Designing a minibinder for the toxin RelE

The target is RelE from Bacilli, the toxin of a toxin-antitoxin addiction module.

Target sequence: MYTLQYFEEAKEDYKKLDGSQRKIIDKGLNKIREQGKLAGAPLKGELQGCRKIKNRKHGLRIVFRPVENSDEVEIMQIIVIGKRERLKVFSDAESRLNSSLSTNVGEENPKN

Starting binder, a helical protein of 88 residues: SMLREYLKKFVKETEKIKDEKEKERVLNEFLERVKKSEKFKKEILSEFKKDIDLVERFYDLAMVVFDNFEDFENEIINIYLRALRARQ

Co-folded model of the target and the binder:
Amino acid sequence: MYTLQYFEEAKEDYKKLDGSQRKIIDKGLNKIREQGKLAGAPLKGELQGCRKIKNRKHGLRIVFRPVENSDEVEIMQIIVIGKRERLKVFSDAESRLNSSLSTNVGEENPKN
Amino acid sequence: SMLREYLKKFVKETEKIKDEKEKERVLNEFLERVKKSEKFKKEILSEFKKDIDLVERFYDLAMVVFDNFEDFENEIINIYLRALRARQ
């Protein structure tokens, strides 16, 4: 299983989800924990190195990227957790990556 | 251009389709044509570079079918990101 590290803004994204949206996002986060850099589909060009998890029915997306921590252990950075926000999830991801200092220490979402 | 007006009309008329299965069928047919013709794809992407509002409307309309057209989806995402950057 891979450790997830959340951008601070991604934690705020998660808090805004309603209960049904949260269940869908938790499934996506679990895929990332299980599959790491093989989860989802790659983004290219301006978001090279990132991947996305989608739920077509609900329009929910997770943008993430694999990185190494200081111990050279591969972790999965969760950059954006988006709801029905069209192309905005990708511009948010780009903006957050350009700010680069929003990354928190790796930790899974609390199960409580 | 004539292609841009065609695209605007396509988006407008397809948005009006109330039957979701029919809307998806229409969108899949359009995207299959894009997939089959590199020339058509390049022409569409060229028009998208000129009109970010059209890009946003098209993406919102077609996002439900993009799983089978991920390369084209990426092209659209990058056009959008580059257009936003250029306007700042």
């Amino acid at each position: 299983m891979y450790t997830l590290q959340y951008f601070e803004e991604a934690k705020e994204d998660y808090k805004k989800l309603d209960g049904s949206q949260r269940k869908i996002i938790d499934k996506g986060l679990n895929k990332i924990r299980e599959q790491g850099k093989l989860a989802g589909a790659p983004l290219k060009g301006e978001l090279q190195g990132c991947r996305k998890i989608k739920n077509r029915k609900h329009g929910l997306r997770i943008v993430f990227r694999p990185v190494e921590n200081s111990d050279e252990v591969e972790i999965m950075q969760i950059i954006v957790i988006g709801k029905r926000e069209r192309l905005k999830v990708f511009s948010d991801a780009e903006s957050r990556l350009n700010s680069s200092l929003s990354t928190n220490v790796g930790e899974e979402n609390p199960k409580n | 251009s004539m292609l841009r007006e065609y695209l605007k009309k396509f988006v407008k008329e397809t948005e009006k389709i109330k039957d979701e299965k029919e809307k998806e069928r229409v969108l899949n047919e359009f995207l299959e044509r894009v997939k089959k013709s590199e020339k058509f794809k390049k022409e569409i992407l060229s028009e998208f570079k000129k009109d970010i509002d059209l890009v946003e409307r098209f993406y919102d309309l077609a996002m439900v079918v993009f799983d089978n057209f991920e390369d084209f989806e990426n092209e659209i995402i990058n056009i959008y990101l580059r257009a936003l950057r250029a306007r700042q």

The site on RelE takes in the loop from Pro42 to Leu47, a basic patch of Lys52, Lys54, Arg56 and Arg61, the loop from Arg84 to Leu87, and helical residues Phe90, Ser91 and Glu94.

All structures and outcomes here are model predictions, and experiments might show something different. Every swap is made in the binder, and each design is compared with the reference, the best design so far.

We begin with glutamine in place of Glu56 and asparagine in place of Asp71. Glu56 grazes target Leu87, while Asp71 forms a salt bridge with target Lys44. Is this an improvement?

Prediction: No, it's on par, and the reference stays. Gln56 still grazes Leu87, and Asn71 hydrogen-bonds to Lys44, suggesting that a neutral polar partner can serve this lysine.

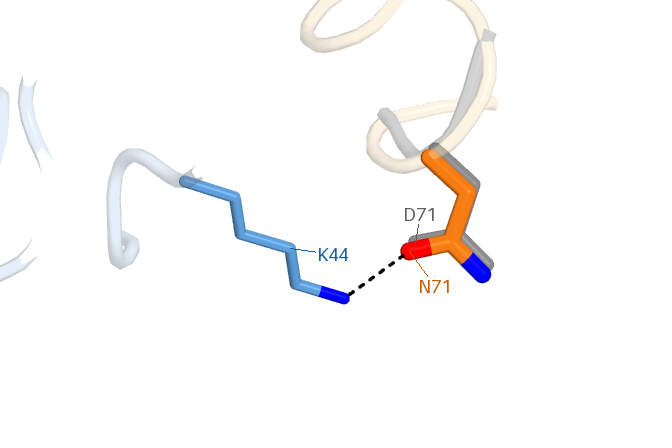
Asparagine in place of Asp71 beside target Lys44, with the old side chain gray, the new one orange and target residues blue. These views use one predicted model apiece and draw its polar contacts as dashes; only those that persist from model to model count as bonds in the text.

Take leucine in place of Val55 and proline in place of Tyr59. Val55 brushes target Leu87; Tyr59 lies against target Arg86 and Leu87 and hydrogen-bonds to Arg61. Does this raise binding?

Prediction: It doesn't; it lowers it sharply, leaving no reliable pose. Proline removes the aromatic ring and probably disrupts helix 4, though the swaps aren't tested separately.

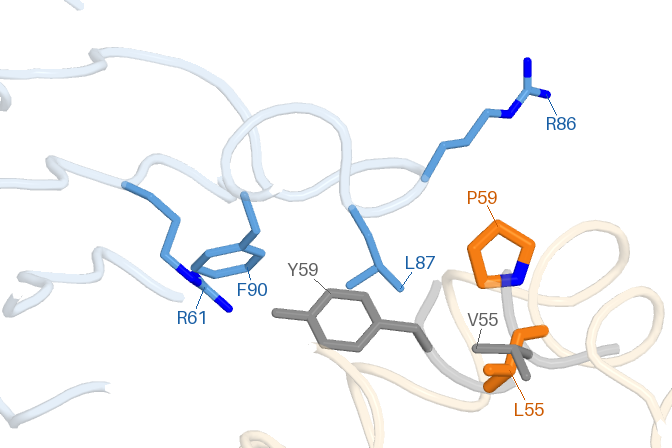
Proline in place of Tyr59 and leucine in place of Val55, with target Arg61, Arg86, Leu87 and Phe90.

Asp60 forms a salt bridge with target Arg86, and binder Arg85 pairs with target Glu46 and Glu94. What do glutamine in place of Asp60 and methionine in place of Arg85 do to binding?

Prediction: They strengthen it, giving a new reference. Gln60 rests on target Glu85, Met85 on target Glu46, and binder Tyr59 reaches target Phe90. Added packing may offset the lost salt bridges, but the contacts don't clearly explain the gain.

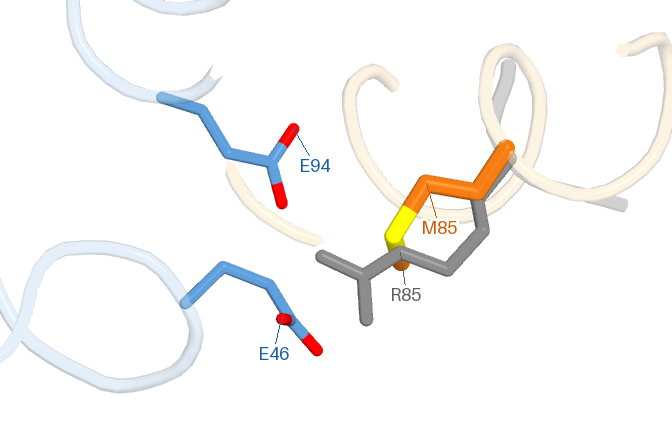
Methionine in place of Arg85, near target Glu46 and Glu94.

Now put glutamate in place of Tyr59, isoleucine in place of Asn78 and glutamate in place of Met85. Tyr59 touches target Arg61, Leu87 and Phe90, Asn78 hydrogen-bonds to the target backbone at Lys44 and Glu46, and Met85 leans on Glu46. Is this better?

Prediction: No, it's a large step backward, with no dependable pose. Any swap could be responsible: Glu59 brings charge to a hydrophobic patch, isoleucine's side chain cannot hydrogen-bond, and binder Glu85 faces target acids.

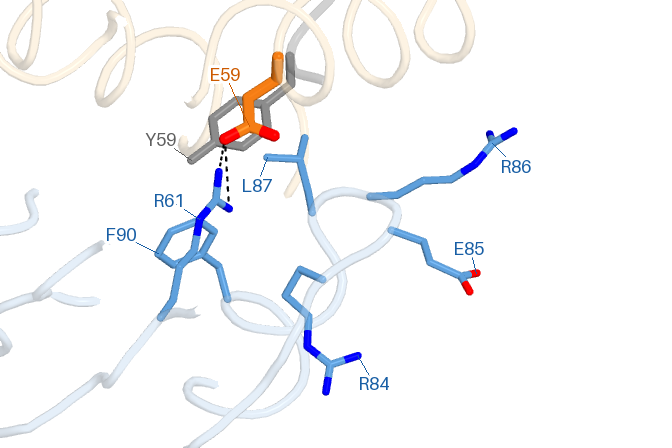
Glutamate in place of Tyr59, with target Arg61, Arg84 to Leu87, and Phe90.

Leu81 nestles among target Glu46, Leu47, Phe90 and Ser91. Does lysine in place of Leu81 raise binding?

Prediction: It doesn't; it lowers it greatly, and no convincing complex forms. Despite the nearby glutamate, this pocket appears too hydrophobic to bury a charge.

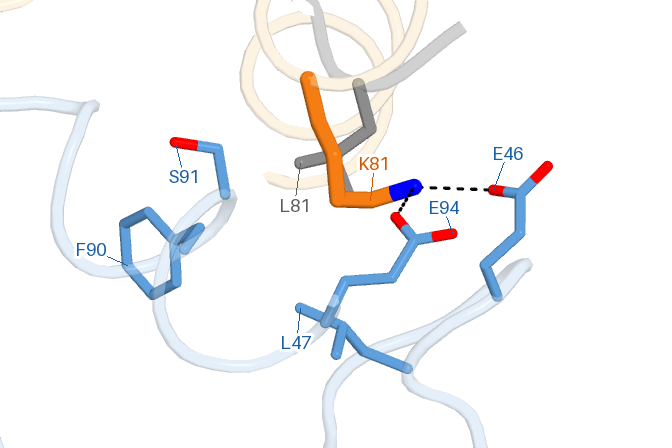
Lysine in place of Leu81, among target Glu46, Leu47, Phe90, Ser91 and Glu94.

In the current reference, Asp67 only skims target Asn55 and Arg56, and Glu70 skims target Ala41 and Lys54. What do serine in place of Asp67 and arginine in place of Glu70 do?

Prediction: They weaken binding severely, and the pose becomes uncertain. Removing acids and adding a positive charge beside the target's basic patch probably costs more than those light contacts suggest.

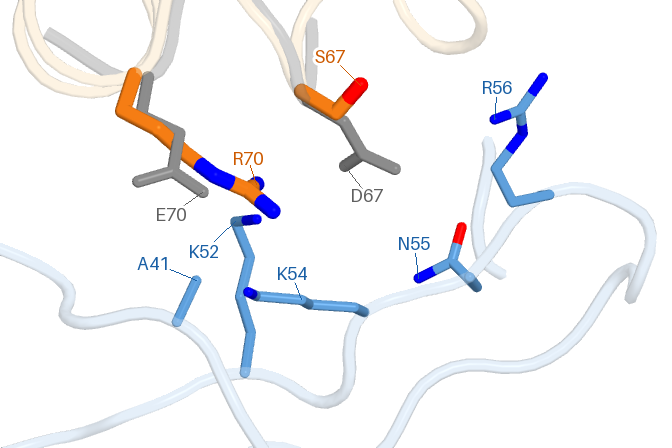
Serine in place of Asp67 and arginine in place of Glu70, overlaid on the reference pose near target Lys52, Lys54 and Arg56.

Consider isoleucine in place of Val26, which has no lasting target contact, and lysine in place of Glu70, at the edge of target Ala41 and Lys54. Is this an improvement?

Prediction: No, it's a step backward. Ile26 stays off the target, while Lys70 settles against Ala41. Repulsion from target Lys54 is plausible, though an effect of Ile26 on the fold cannot be excluded.

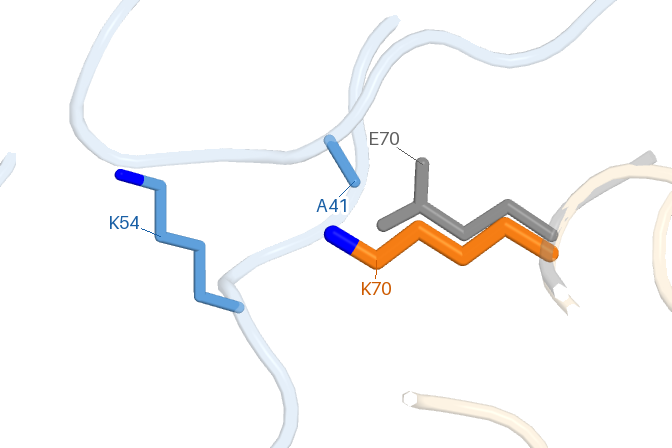
Lysine in place of Glu70, near target Ala41 and Lys54.

Asn74 hydrogen-bonds to the target backbone at Pro42 and Lys44 and touches Leu43; Tyr80 covers target Leu87. Do serine in place of Asn74 and histidine in place of Tyr80 raise binding?

Prediction: They don't; they lower it substantially. His80 still meets Leu87, but Ser74 loses Leu43 and the bond to Lys44. Binder Asn78 also loses its Lys44 bond, and binder Tyr59 and Leu81 leave target Phe90, so the smaller side chains seem to loosen the wider interface.

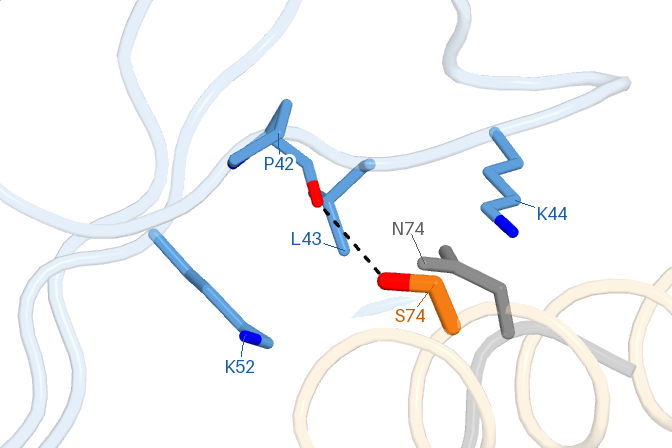
Serine in place of Asn74, with target Pro42, Leu43, Lys44 and Lys52.

Try aspartate in place of Met63, proline in place of Glu70 and arginine in place of Met85. Met63 lies on target Arg84 and Glu85, Glu70 brushes target Ala41 and Lys54, and Met85 rests on target Glu46. What happens to binding?

Prediction: It strengthens, and this design becomes the reference. Asp63 forms salt bridges with target Lys54, Arg61 and Arg84, binder Arg85 regains target Glu46 and Glu94, and Pro70 makes no steady contact. Better charge matching is the likely reason, though no swap can take sole credit.

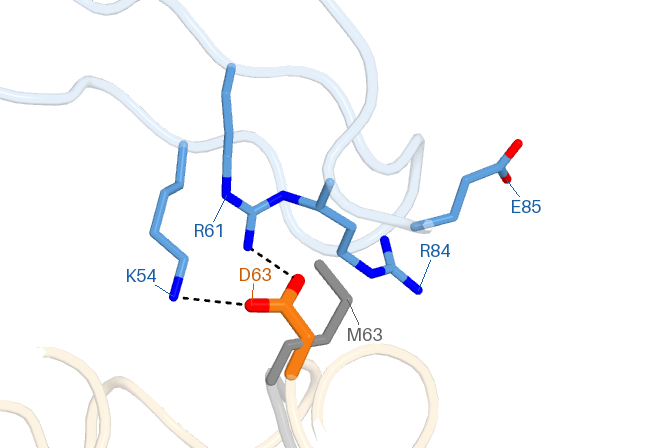
Aspartate in place of Met63, with target Lys54, Arg61, Arg84 and Glu85.

Glu56 makes only glancing contact with target Glu85, Arg86 and Leu87. Is alanine in place of Glu56 an improvement?

Prediction: Yes, an improvement, and it joins the reference. Ala56 packs against target Arg86, which gains a salt bridge with binder Asp53. Since the earlier design with glutamine here was level, small size may matter more than losing the charge.

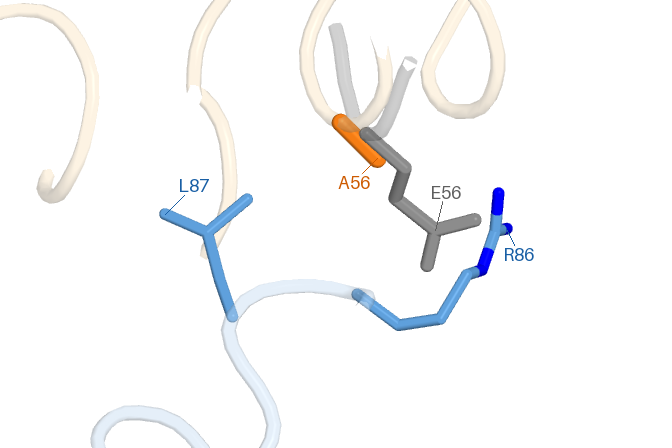
Alanine in place of Glu56, beside target Arg86 and Leu87.

Phe66 grazes target Lys54, while Glu73 forms salt bridges with target Lys52 and Lys54. Do methionine in place of Phe66 and leucine in place of Glu73 raise binding?

Prediction: They don't; it falls steeply. Met66 is off the target, and Leu73 merely brushes Lys52. Binder Asp67 shifts to Lys52, and both it and Asp63 lose Lys54. Losing the acid probably unsettles this charged network.

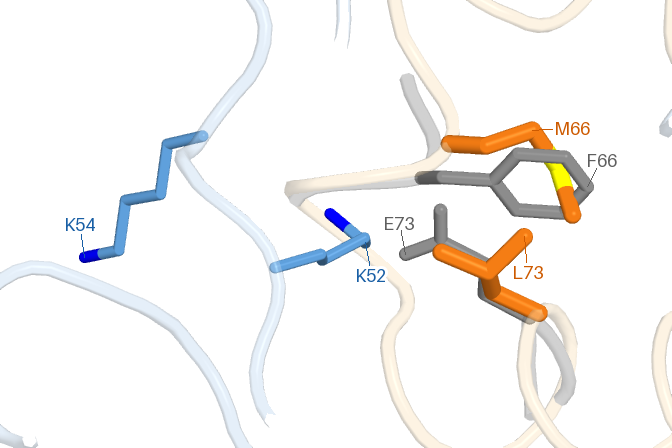
Leucine in place of Glu73 and methionine in place of Phe66, with target Lys52 and Lys54.

Glu73 pairs with those target lysines, and Leu81 fills the pocket by target Leu47 and Phe90. What do isoleucine in place of Glu73 and alanine in place of Leu81 do?

Prediction: They weaken binding drastically, with no trustworthy pose. Isoleucine cannot pair with lysine, and alanine likely leaves a cavity; either might be enough.

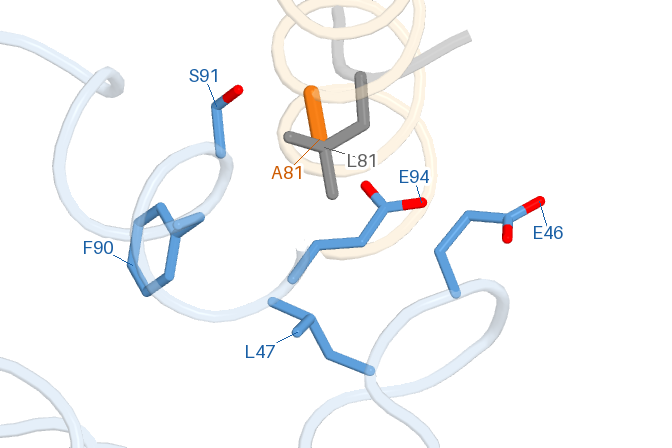
Alanine in place of Leu81, among target Glu46, Leu47, Phe90, Ser91 and Glu94.

Asp67 now forms salt bridges with target Lys54 and Arg56, and Ile77 presses on target Leu87 and Phe90. Is a design with serine in place of both Asp67 and Ile77 better?

Prediction: No, it's a long step backward, and the binder finds no clear placement. Serine supplies neither the charge nor the hydrophobic bulk, and both losses may contribute.

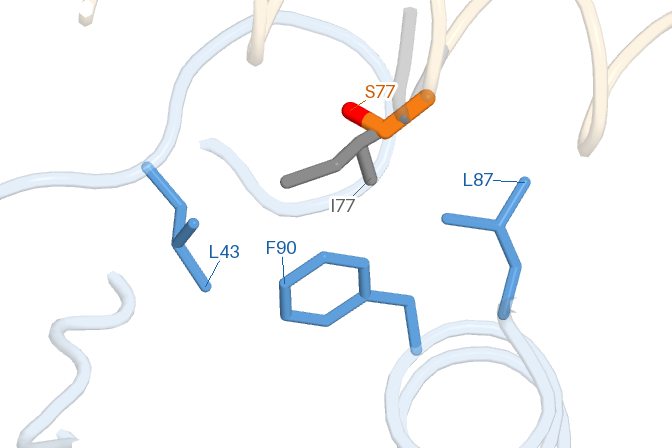
Serine in place of Ile77, with target Leu43, Leu87 and Phe90.

Take alanine in place of Val55, proline in place of Glu73 and lysine in place of Leu84. Val55 skims target Leu87, Glu73 pairs with target Lys52 and Lys54, and Leu84 skims target Ser91. Does binding rise?

Prediction: It doesn't; it drops heavily. Ala55 and Pro73 lose contact, Lys84 still skims Ser91, and binder Arg57 comes close to like-charged target Arg86. The missing acid is again a likely cause, and proline may also strain helix 5.

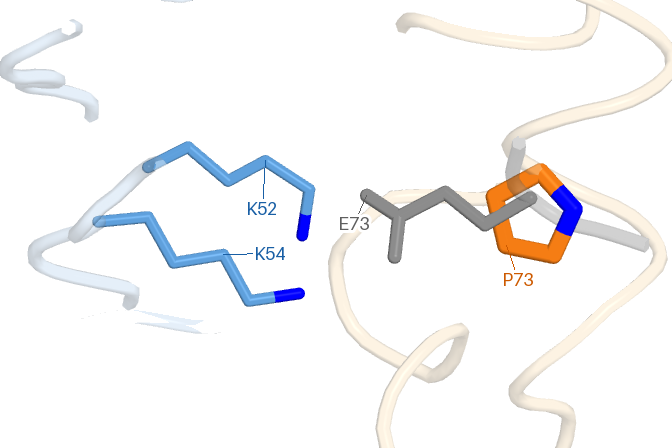
Proline in place of Glu73, near target Lys52 and Lys54.

Leu81 sits among target Glu46, Leu47, Phe90, Ser91 and Glu94. What does tyrosine in place of Leu81 do to binding?

Prediction: It weakens it greatly, leaving no credible pose. The ring is probably too bulky. Taken with the lysine and alanine designs, this suggests a pocket selective for both size and hydrophobicity.

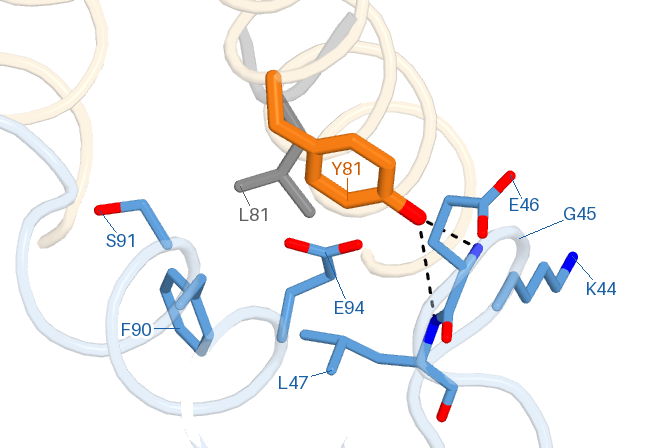
Tyrosine in place of Leu81, with target Lys44 to Leu47, Phe90, Ser91 and Glu94.

Tyr59 now lies against target Arg84, Leu87 and Phe90, and Gln60 against target Glu85. Are phenylalanine in place of Tyr59 and aspartate in place of Gln60 an improvement?

Prediction: Yes, and both are kept. Phe59 holds the same contacts, so the hydroxyl seems dispensable. Asp60 adds a salt bridge to target Arg84 and a hydrogen bond to the backbone of target Arg86, which may explain the gain, though the swaps come together.

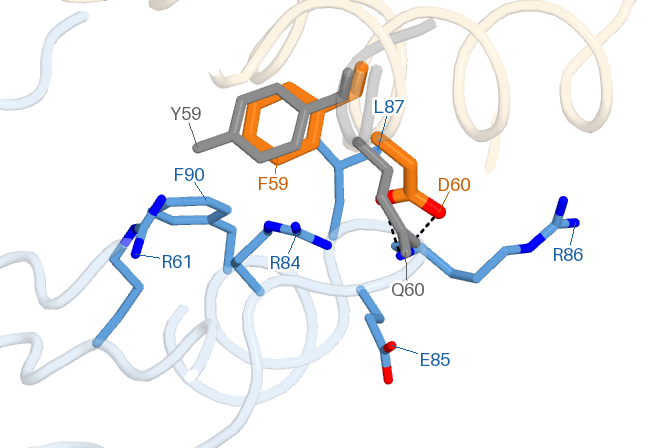
Phenylalanine in place of Tyr59 and aspartate in place of Gln60, with target Arg61, Arg84 to Leu87, and Phe90.

This last design is the best overall, predicted to bind far better than the start and with a confidently modelled interface. It differs by Ala56, Phe59, Asp63 and Pro70, since positions 60 and 85 return to their starting residues.

Final sequence: SMLREYLKKFVKETEKIKDEKEKERVLNEFLERVKKSEKFKKEILSEFKKDIDLVARFFDLADVVFDNFPDFENEIINIYLRALRARQ

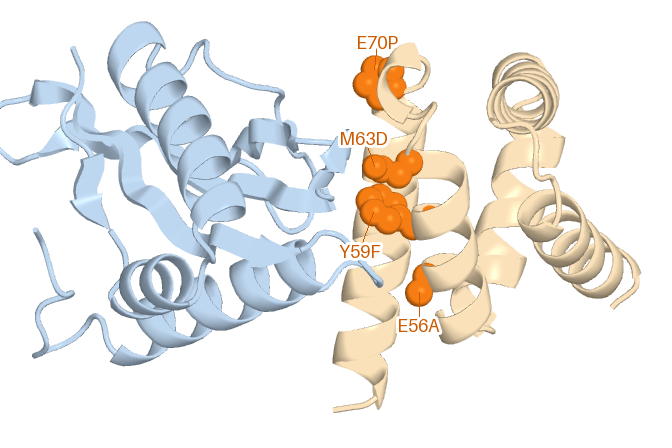
The final complex, with the target pale blue, the binder pale orange and side chains that differ from the start as orange spheres.

So what does RelE want from a binder? The predictions favor hydrophobic cover for target Leu47, Leu87 and Phe90: leucine at binder position 81, isoleucine at 77 and aromatic rings at 59 and 80. They favor acids at binder positions 53, 60, 63, 67 and 73, facing the target's lysines and arginines, and a small residue at 56. Binder Asn74 and Asn78 hold the backbone of the target loop around Lys44, while binder Arg82 and Arg85 meet target Glu46, although methionine also serves at 85.

The predictions disfavor a charged, tiny or bulky residue at binder position 81, positive charge at 70, loss of the acid at 67 or 73, and proline or glutamate at 59. Only the warnings about lysine and tyrosine at 81 rest on single swaps; the others are inferred from combinations.